# Edits to a minibinder against ribosomal protein S17

The target was 30S ribosomal protein S17 from a Thermoproteota archaeon.

Target sequence: MSSAERPKYEVKVIRLERAVRTRKEVKEKVKEMLGSSVVRKFSKDAVDCPVLGKRVSFVECYVCPNFIRRFKGVVHCRGEPISSSEE

Starting binder sequence: GGGESENSPLFKRVKARILKLVEKAEKEGMTFFVRYRATMKIVDVLPNHPHMADKMLEVLYEDEYLDEVIVENARNMVKKAVAAMKAAASQ

Predicted starting complex, target first:
């Protein structure tokens, strides 16, 4: 079997009609490191985050310590409390 | 330089090199910074083999070794690196 980490949650990515609000510091960090085109491509994507119990932008999900990978519109999430993740 | 085929020895060697980078990133936890660093190392390799870069990323995505965001970011950065190499050669 693959050595890939097994997620606690598999969360479907939801494509919305307009860009989802992302905290400014997160957007700027992802833009600085990955570029504006990557941020723009994923800006209308959201996930219903099972850890926070609310919908968050995919860009915010992408920088979360619980993010493992995104395949075919599904996010694999560790599902751990956010403040307790190792850096 | 070498063959374009995913069955060629050069393609297989470059693929194996990239898979080691992915394996290391998975051992480190695939955090945001780890994914970024792994992507940068992949982008250090692929512009040296521009004829295979797109196919390599396609194969690694199809085989589920690289996720959607890494592939998109790597593709963009490789394109920029190749363009920069061409511009420098024109001077």
């Amino acid at each position: 079997m693959s050595s890939a980490e097994r997620p606690k949650y598999e969360v479907k990515v939801i494509r919305l009609e307009r860009a989802v609000r992302t905290r400014k510091e997160v957007k700027e960090k992802v833009k600085e490191m990955l570029g504006s085109s990557v941020v723009r491509k994923f800006s209308k994507d959201a996930v219903d985050c099972p850890v926070l119990g609310k919908r968050v932008s995919f860009v915010e999900c992408y920088v979360c310590p619980n993010f493992i990978r995104r395949f075919k519109g599904v996010v694999h999430c560790r599902g751990e409390p956010i403040s307790s993740s190792e850096e | 330089g070498g063959g374009e085929s995913e069955n060629s020895p050069l393609f297989k060697r470059v693929k194996a090199r990239i898979l080691k980078l992915v394996e290391k990133a998975e051992k480190e936890g695939m955090t945001f910074f780890v994914r970024y660093r792994a992507t940068m190392k992949i982008v250090d390799v692929l512009p040296n083999h521009p004829h295979m870069a797109d196919k390599m990323l396609e194969v690694l995505y199809e085989d589920e070794y690289l996720d959607e965001v890494i592939v998109e970011n790597a593709r963009n950065m490789v394109k920029k690196a190749v363009a920069a190499m061409k511009a420098a050669a024109s001077q």

All structures and binding effects here were computed rather than measured, and they may be mistaken.

## Round 1: V69E

Compared with the starting design, V69E was predicted to reduce affinity sharply. V69, in binder helix 4, had nestled against target F42, F58 and Y62, whereas the variant could not be placed reliably. Burying a charge among aromatic rings was probably too costly. The starting design remained the current lead.

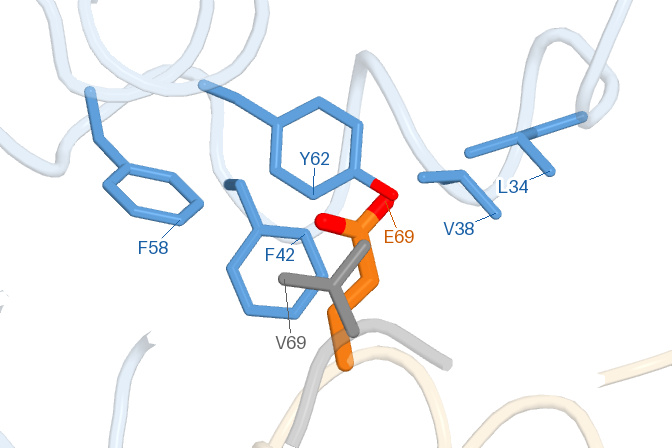
V69E near target L34, V38, F42, F58 and Y62, with the old side chain gray, the new one orange and target residues blue. These views use one predicted model apiece and draw its polar contacts as dashes; the discussion ignores those that don't recur across predictions.

## Round 2: E68W

Next to the current lead, the E68W variant was modelled to bind far worse. E68, in binder helix 4, had formed a salt bridge and a backbone hydrogen bond with target R70, and had also bonded to the backbone of target K72 and G73. Tryptophan gave no dependable binding arrangement, perhaps because its rings were too bulky.

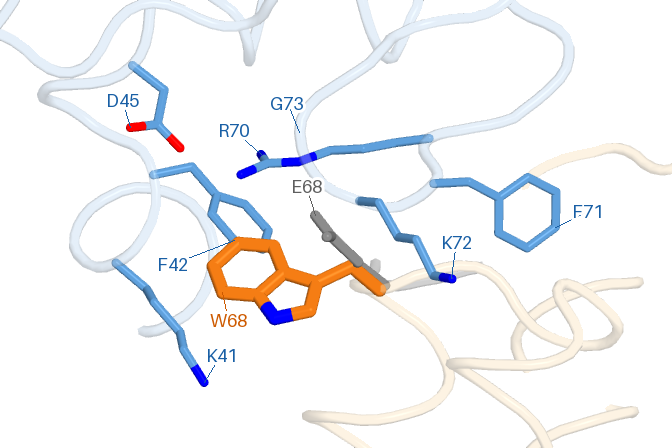
E68W beside target K41, F42, R70, K72 and G73.

## Round 3: F32I

The binder carrying F32I showed a large predicted loss of affinity against the current lead. F32, in binder helix 2, had spanned target K29, V30, M33, L34, Y62 and V63. Isoleucine reached only V30, M33 and Y62, and hydrogen bonds from binder G29 to target R78 and binder R35 to target Y62 disappeared. This patch seemed to need a broad ring.

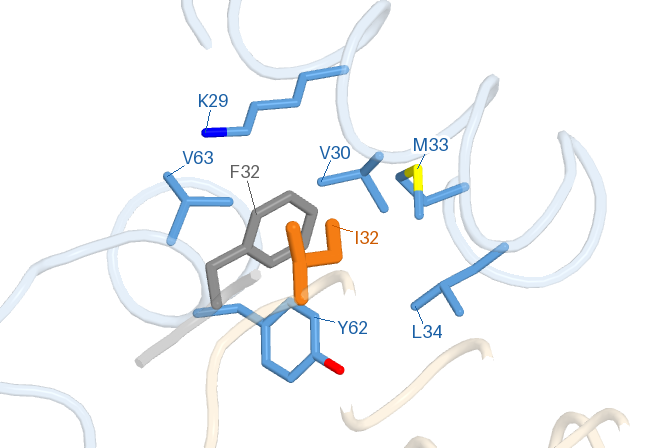
F32I among target K29, V30, M33, L34, Y62 and V63.

## Round 4: R35K

The R35K variant lost much of the current lead's computed affinity. R35, in binder helix 2, had lain against target Y62 and F67, hydrogen bonding to the side chain and backbone of Y62. Lysine kept the packing but bonded to the backbone of target I68 instead, while binder D67 lost its bond to the backbone of target R70. Arginine's forked tip probably offered a geometry lysine could not copy.

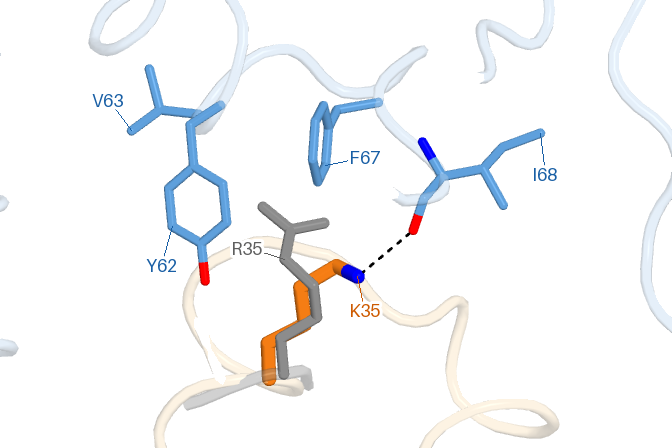
R35K with target Y62, V63, F67 and I68.

## Round 5: M30I

The M30I variant's predicted grip was much looser than the current lead's. M30, in a binder loop, had only grazed target F67, I68 and R78, and isoleucine made no lasting contact. Neighbouring binder G29 lost its backbone bond to target R78. A branched side chain may have distorted the loop, though the contacts hardly explained so large a drop.

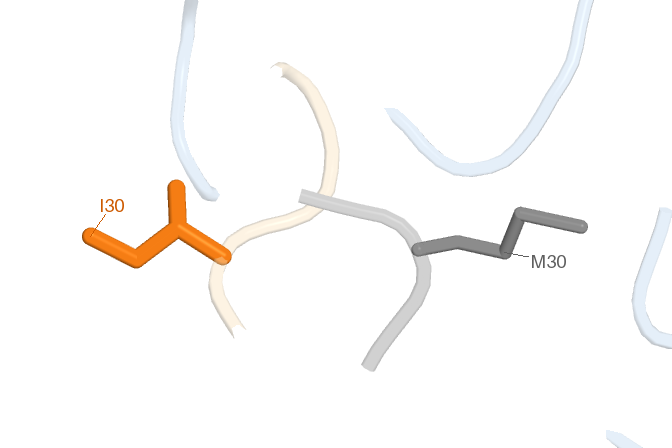
M30I, with the old binder overlaid on the new pose and no target residue close enough to draw.

## Round 6: V69P

Judged against the current lead, the V69P variant's modelled hold was looser. Proline kept valine's aromatic partners and added target R70, but binder G29 lost its bond to target R78, and binder R35 its bond to the backbone of target Y62. Proline's rigid ring may have shifted how the binder sat.

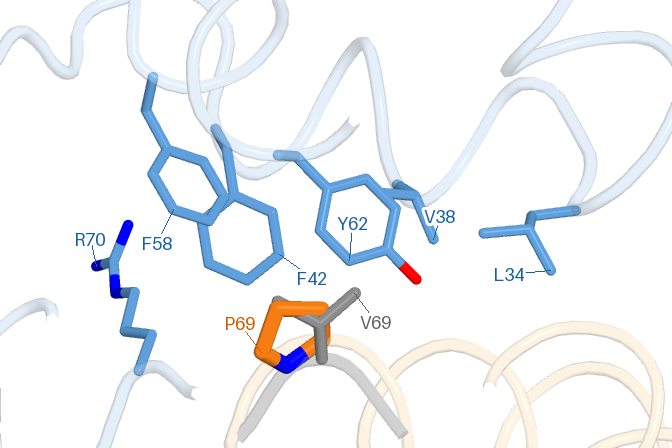
V69P near target F42, F58, Y62 and R70.

## Round 7: F32Y

F32Y was predicted to cut affinity far below the current lead's. Tyrosine hydrogen bonded to target K29 but gave up phenylalanine's contacts with V30 and L34, and binder G29 again parted from target R78. The polar hydroxyl probably kept the ring from settling into this greasy patch.

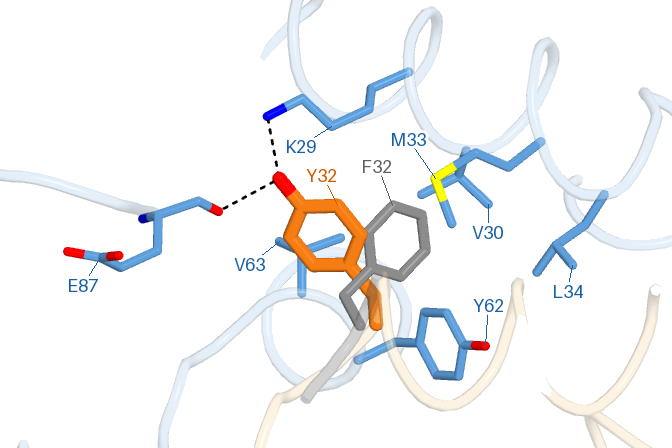
F32Y among target K29, V30, M33, L34, Y62 and V63.

## Round 8: V69M

The V69M variant was expected to bind worse than the current lead, which was still the starting design. Methionine retained target F42, F58 and Y62 and also reached V38. Taken with glutamate and proline, this suggested that the site preferred valine's compact shape as well as its nonpolar character.

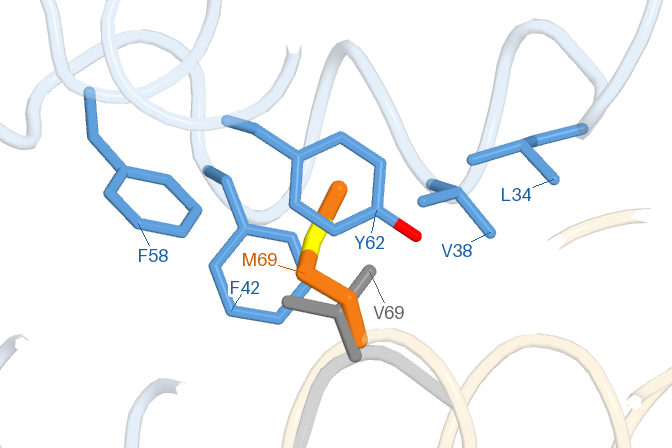
V69M beside target V38, F42, F58 and Y62.

## Round 9: E64Y

Relative to the current lead, the binder carrying E64Y showed a predicted gain in affinity. E64, in binder helix 3, had touched target F71, whereas tyrosine lay against target M1, a plausible partner for an aromatic ring.

Nearby, the backbone of binder Y65 bonded to target R69. Binder D67 gained a bond to target Y62 and traded packing against target R70 for F67. Bonds from binder E68 to target G73 and binder N76 to target S37 were lost. The benefit may have come from this wider resettling, and the variant became the current lead.

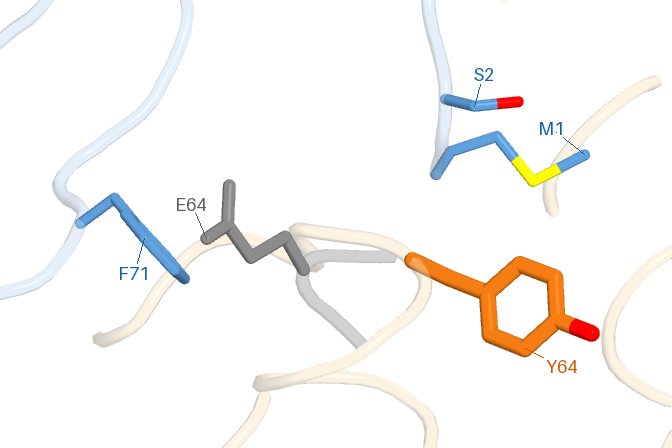
E64Y with target M1, S2 and F71.

## Round 10: N73A

The N73A variant gained computed affinity over the current lead. N73, in binder helix 4, had pressed against target L34 and V38, while alanine touched only L34. Along that helix, E72 now met target F42, N76 regained its bond to target S37, and M77 reached target L34, although binder Y36 left L34. Removing a polar amide probably let the helix seat better. The current lead now carried E64Y/N73A.

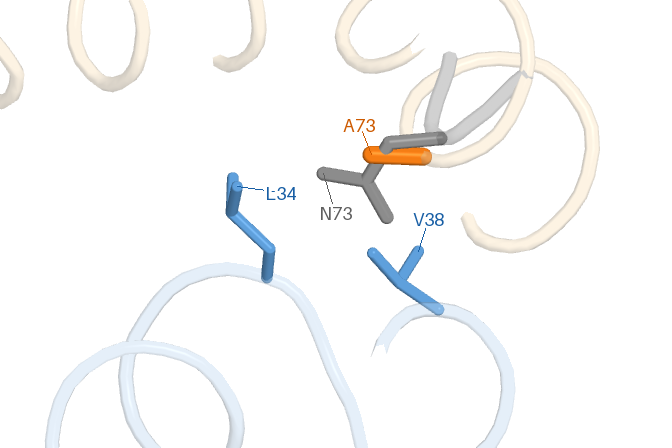
N73A facing target L34 and V38.

## Round 11: A73Y

The A73Y variant's modelled grip was far looser than the current lead's. Tyrosine added target V38 to alanine's contact with L34, but binder F32 and M77 both lost L34. The large ring apparently crowded its neighbours away, and a restored bond from binder E68 to target G73 did not compensate.

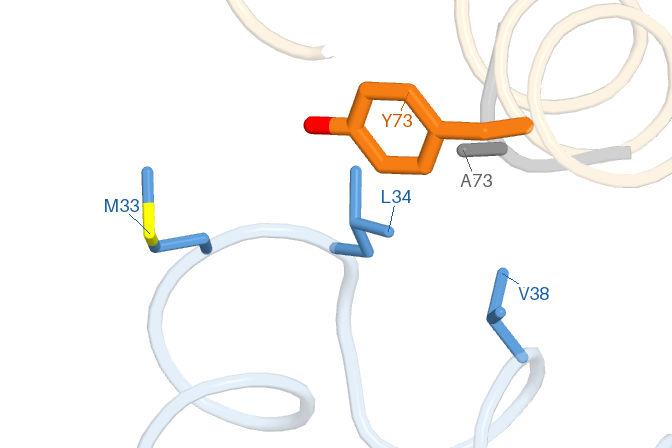
A73Y near target M33, L34 and V38.

## Round 12: R35K

Tried on the updated current lead, R35K gave a looser predicted hold. Binder R35 had bonded to the side chain of target Y62 and the backbones of Y62 and F67. Lysine again preserved the packing but switched to the backbone of target I68, reinforcing the inference that arginine's hydrogen bonds mattered.

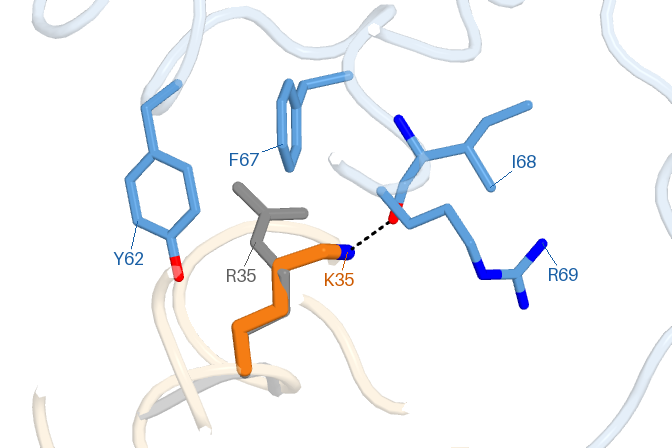
R35K beside target Y62, F67, I68 and R69.

## Round 13: E26W

Compared with the current lead, E26W was predicted to reduce affinity. At this position in binder helix 1, both side chains rested against target M1, and binder E68 even regained bonds to the backbone of target K72 and G73. The contacts did not explain the decline.

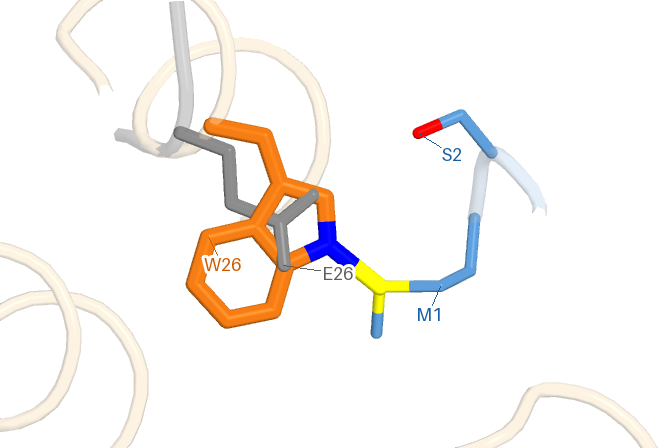
E26W with target M1 and S2.

## Round 14: V22F

Next to the current lead, the V22F variant was computed to bind worse. V22, also in binder helix 1, had touched target M1, and so did phenylalanine. The extra bulk found no new partner, but the contacts showed no clear cause for the loss.

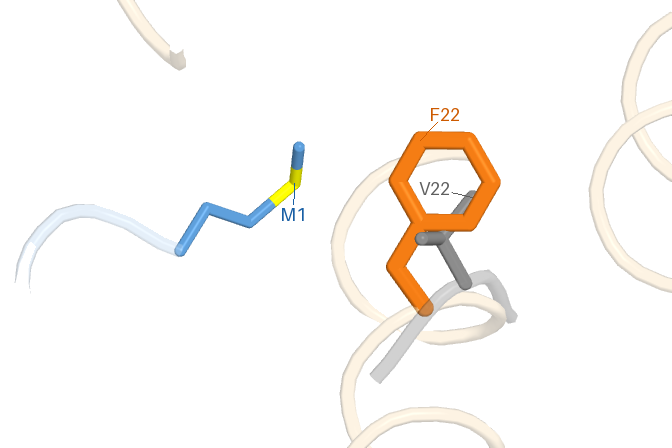
V22F next to target M1.

## Round 15: E68L

The binder carrying E68L showed essentially no change in predicted affinity from the current lead. Leucine gave up the salt bridge to target R70 but kept the packing and backbone bond there, and also reached target F42. Binder E26 gained a salt bridge to target R69. The charge at binder position 68 thus seemed replaceable, although the edit was not kept.

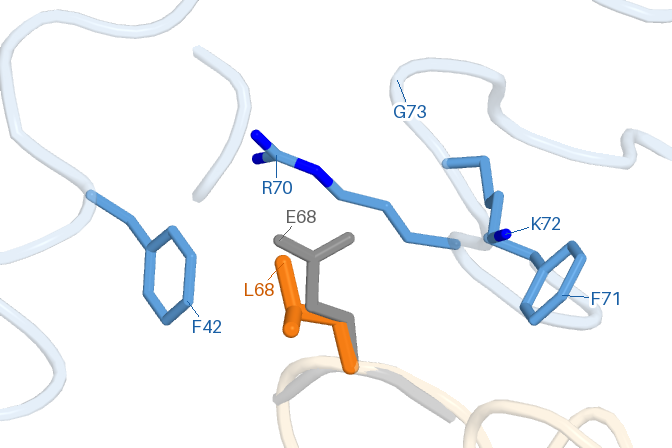
E68L among target F42, R70, F71, K72 and G73.

## Round 16: E26R

The E26R variant roughly kept the current lead's modelled affinity. Arginine touched target A4 where glutamate had touched M1. Binder G29 recovered its bond to target R78, while binder F32 lost target L34 and binder Y64 lost target M1. These shifts may have cancelled out, and glutamate stayed.

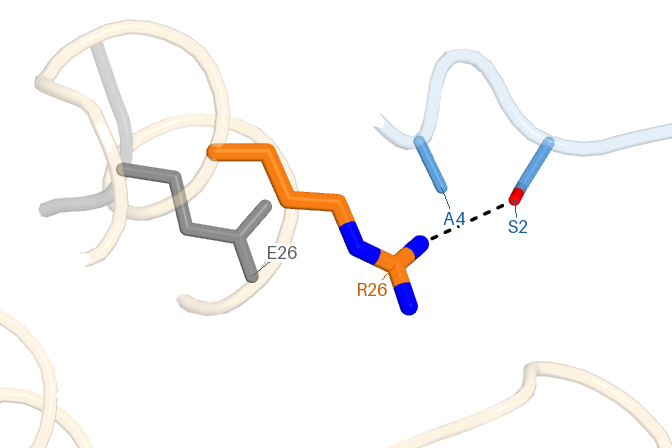
E26R near target S2 and A4, with the old binder overlaid on the new pose.

## Round 17: L60P

The L60P variant's expected grip was far looser than the current lead's. L60, in binder helix 3, had merely brushed target M1, yet with proline no trustworthy complex emerged. Proline lacks the backbone NH that helps hold a helix together, so it probably disrupted the binder's own fold.

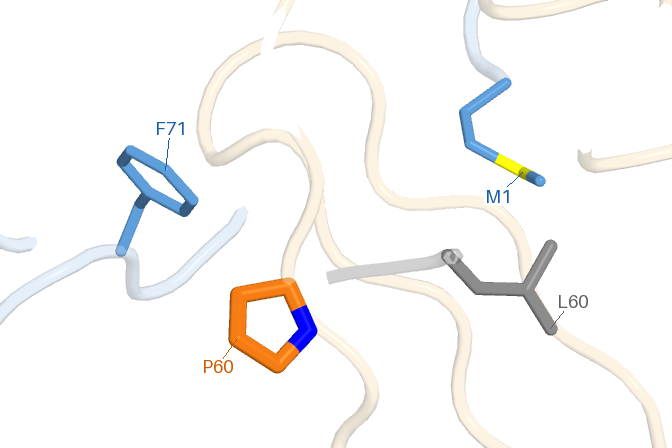
L60P near target M1 and F71, with the variant overlaid on the earlier design's pose.

## Round 18: R75E

Judged against the current lead, the R75E variant's predicted hold was about as firm. Neither side chain at this position in binder helix 4 made a persistent target contact, which probably explained why reversing the charge mattered little. The edit was not carried forward.

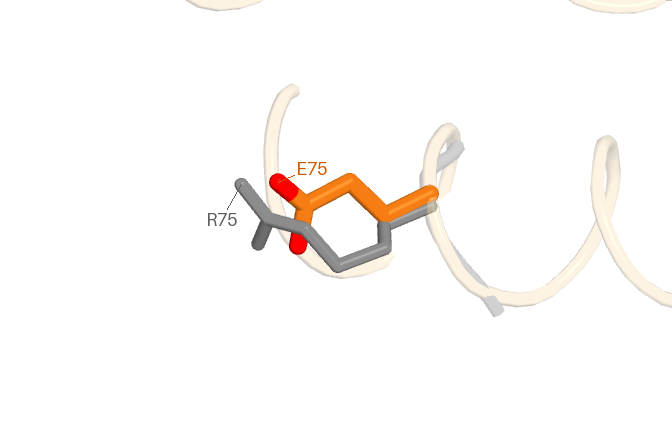
R75E, with no target residue close enough to draw.

## The final design

The best design overall carried E64Y/N73A and was predicted to bind far better than the start, with a confidently modelled interface.

Final binder sequence: GGGESENSPLFKRVKARILKLVEKAEKEGMTFFVRYRATMKIVDVLPNHPHMADKMLEVLYEDYYLDEVIVEAARNMVKKAVAAMKAAASQ

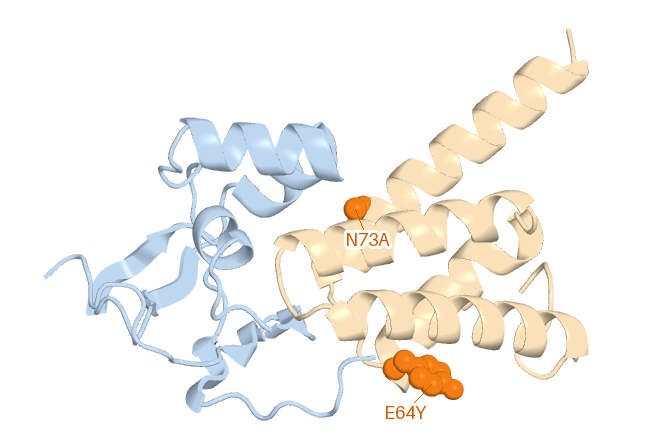
The whole final complex, with the target pale blue, the binder pale orange and the E64Y/N73A side chains as orange spheres.

## What this target wants from a binder

The predictions favored a closely fitted nonpolar core on binder helices 2 and 4. That meant phenylalanine at 32 for the patch around target V30, M33 and L34, valine at 69 for target F42, F58 and Y62, and a small alanine at 73 facing target L34.

Around that core, they favored binder R35 for hydrogen bonding to target Y62 and F67, and binder Y64 against target M1. Binder position 68 accepted glutamate or leucine, both of which kept the backbone bond to target R70. Binder D67, E72 and N76 supplied further polar contacts but were never varied.

The predictions argued against bulky aromatics at binder positions 22, 26, 68 and 73, isoleucine or tyrosine at 32, lysine at 35, and glutamate, proline or methionine at 69. They also favored leaving binder M30 and L60 alone, probably because residues with little target contact can still hold the interface in shape.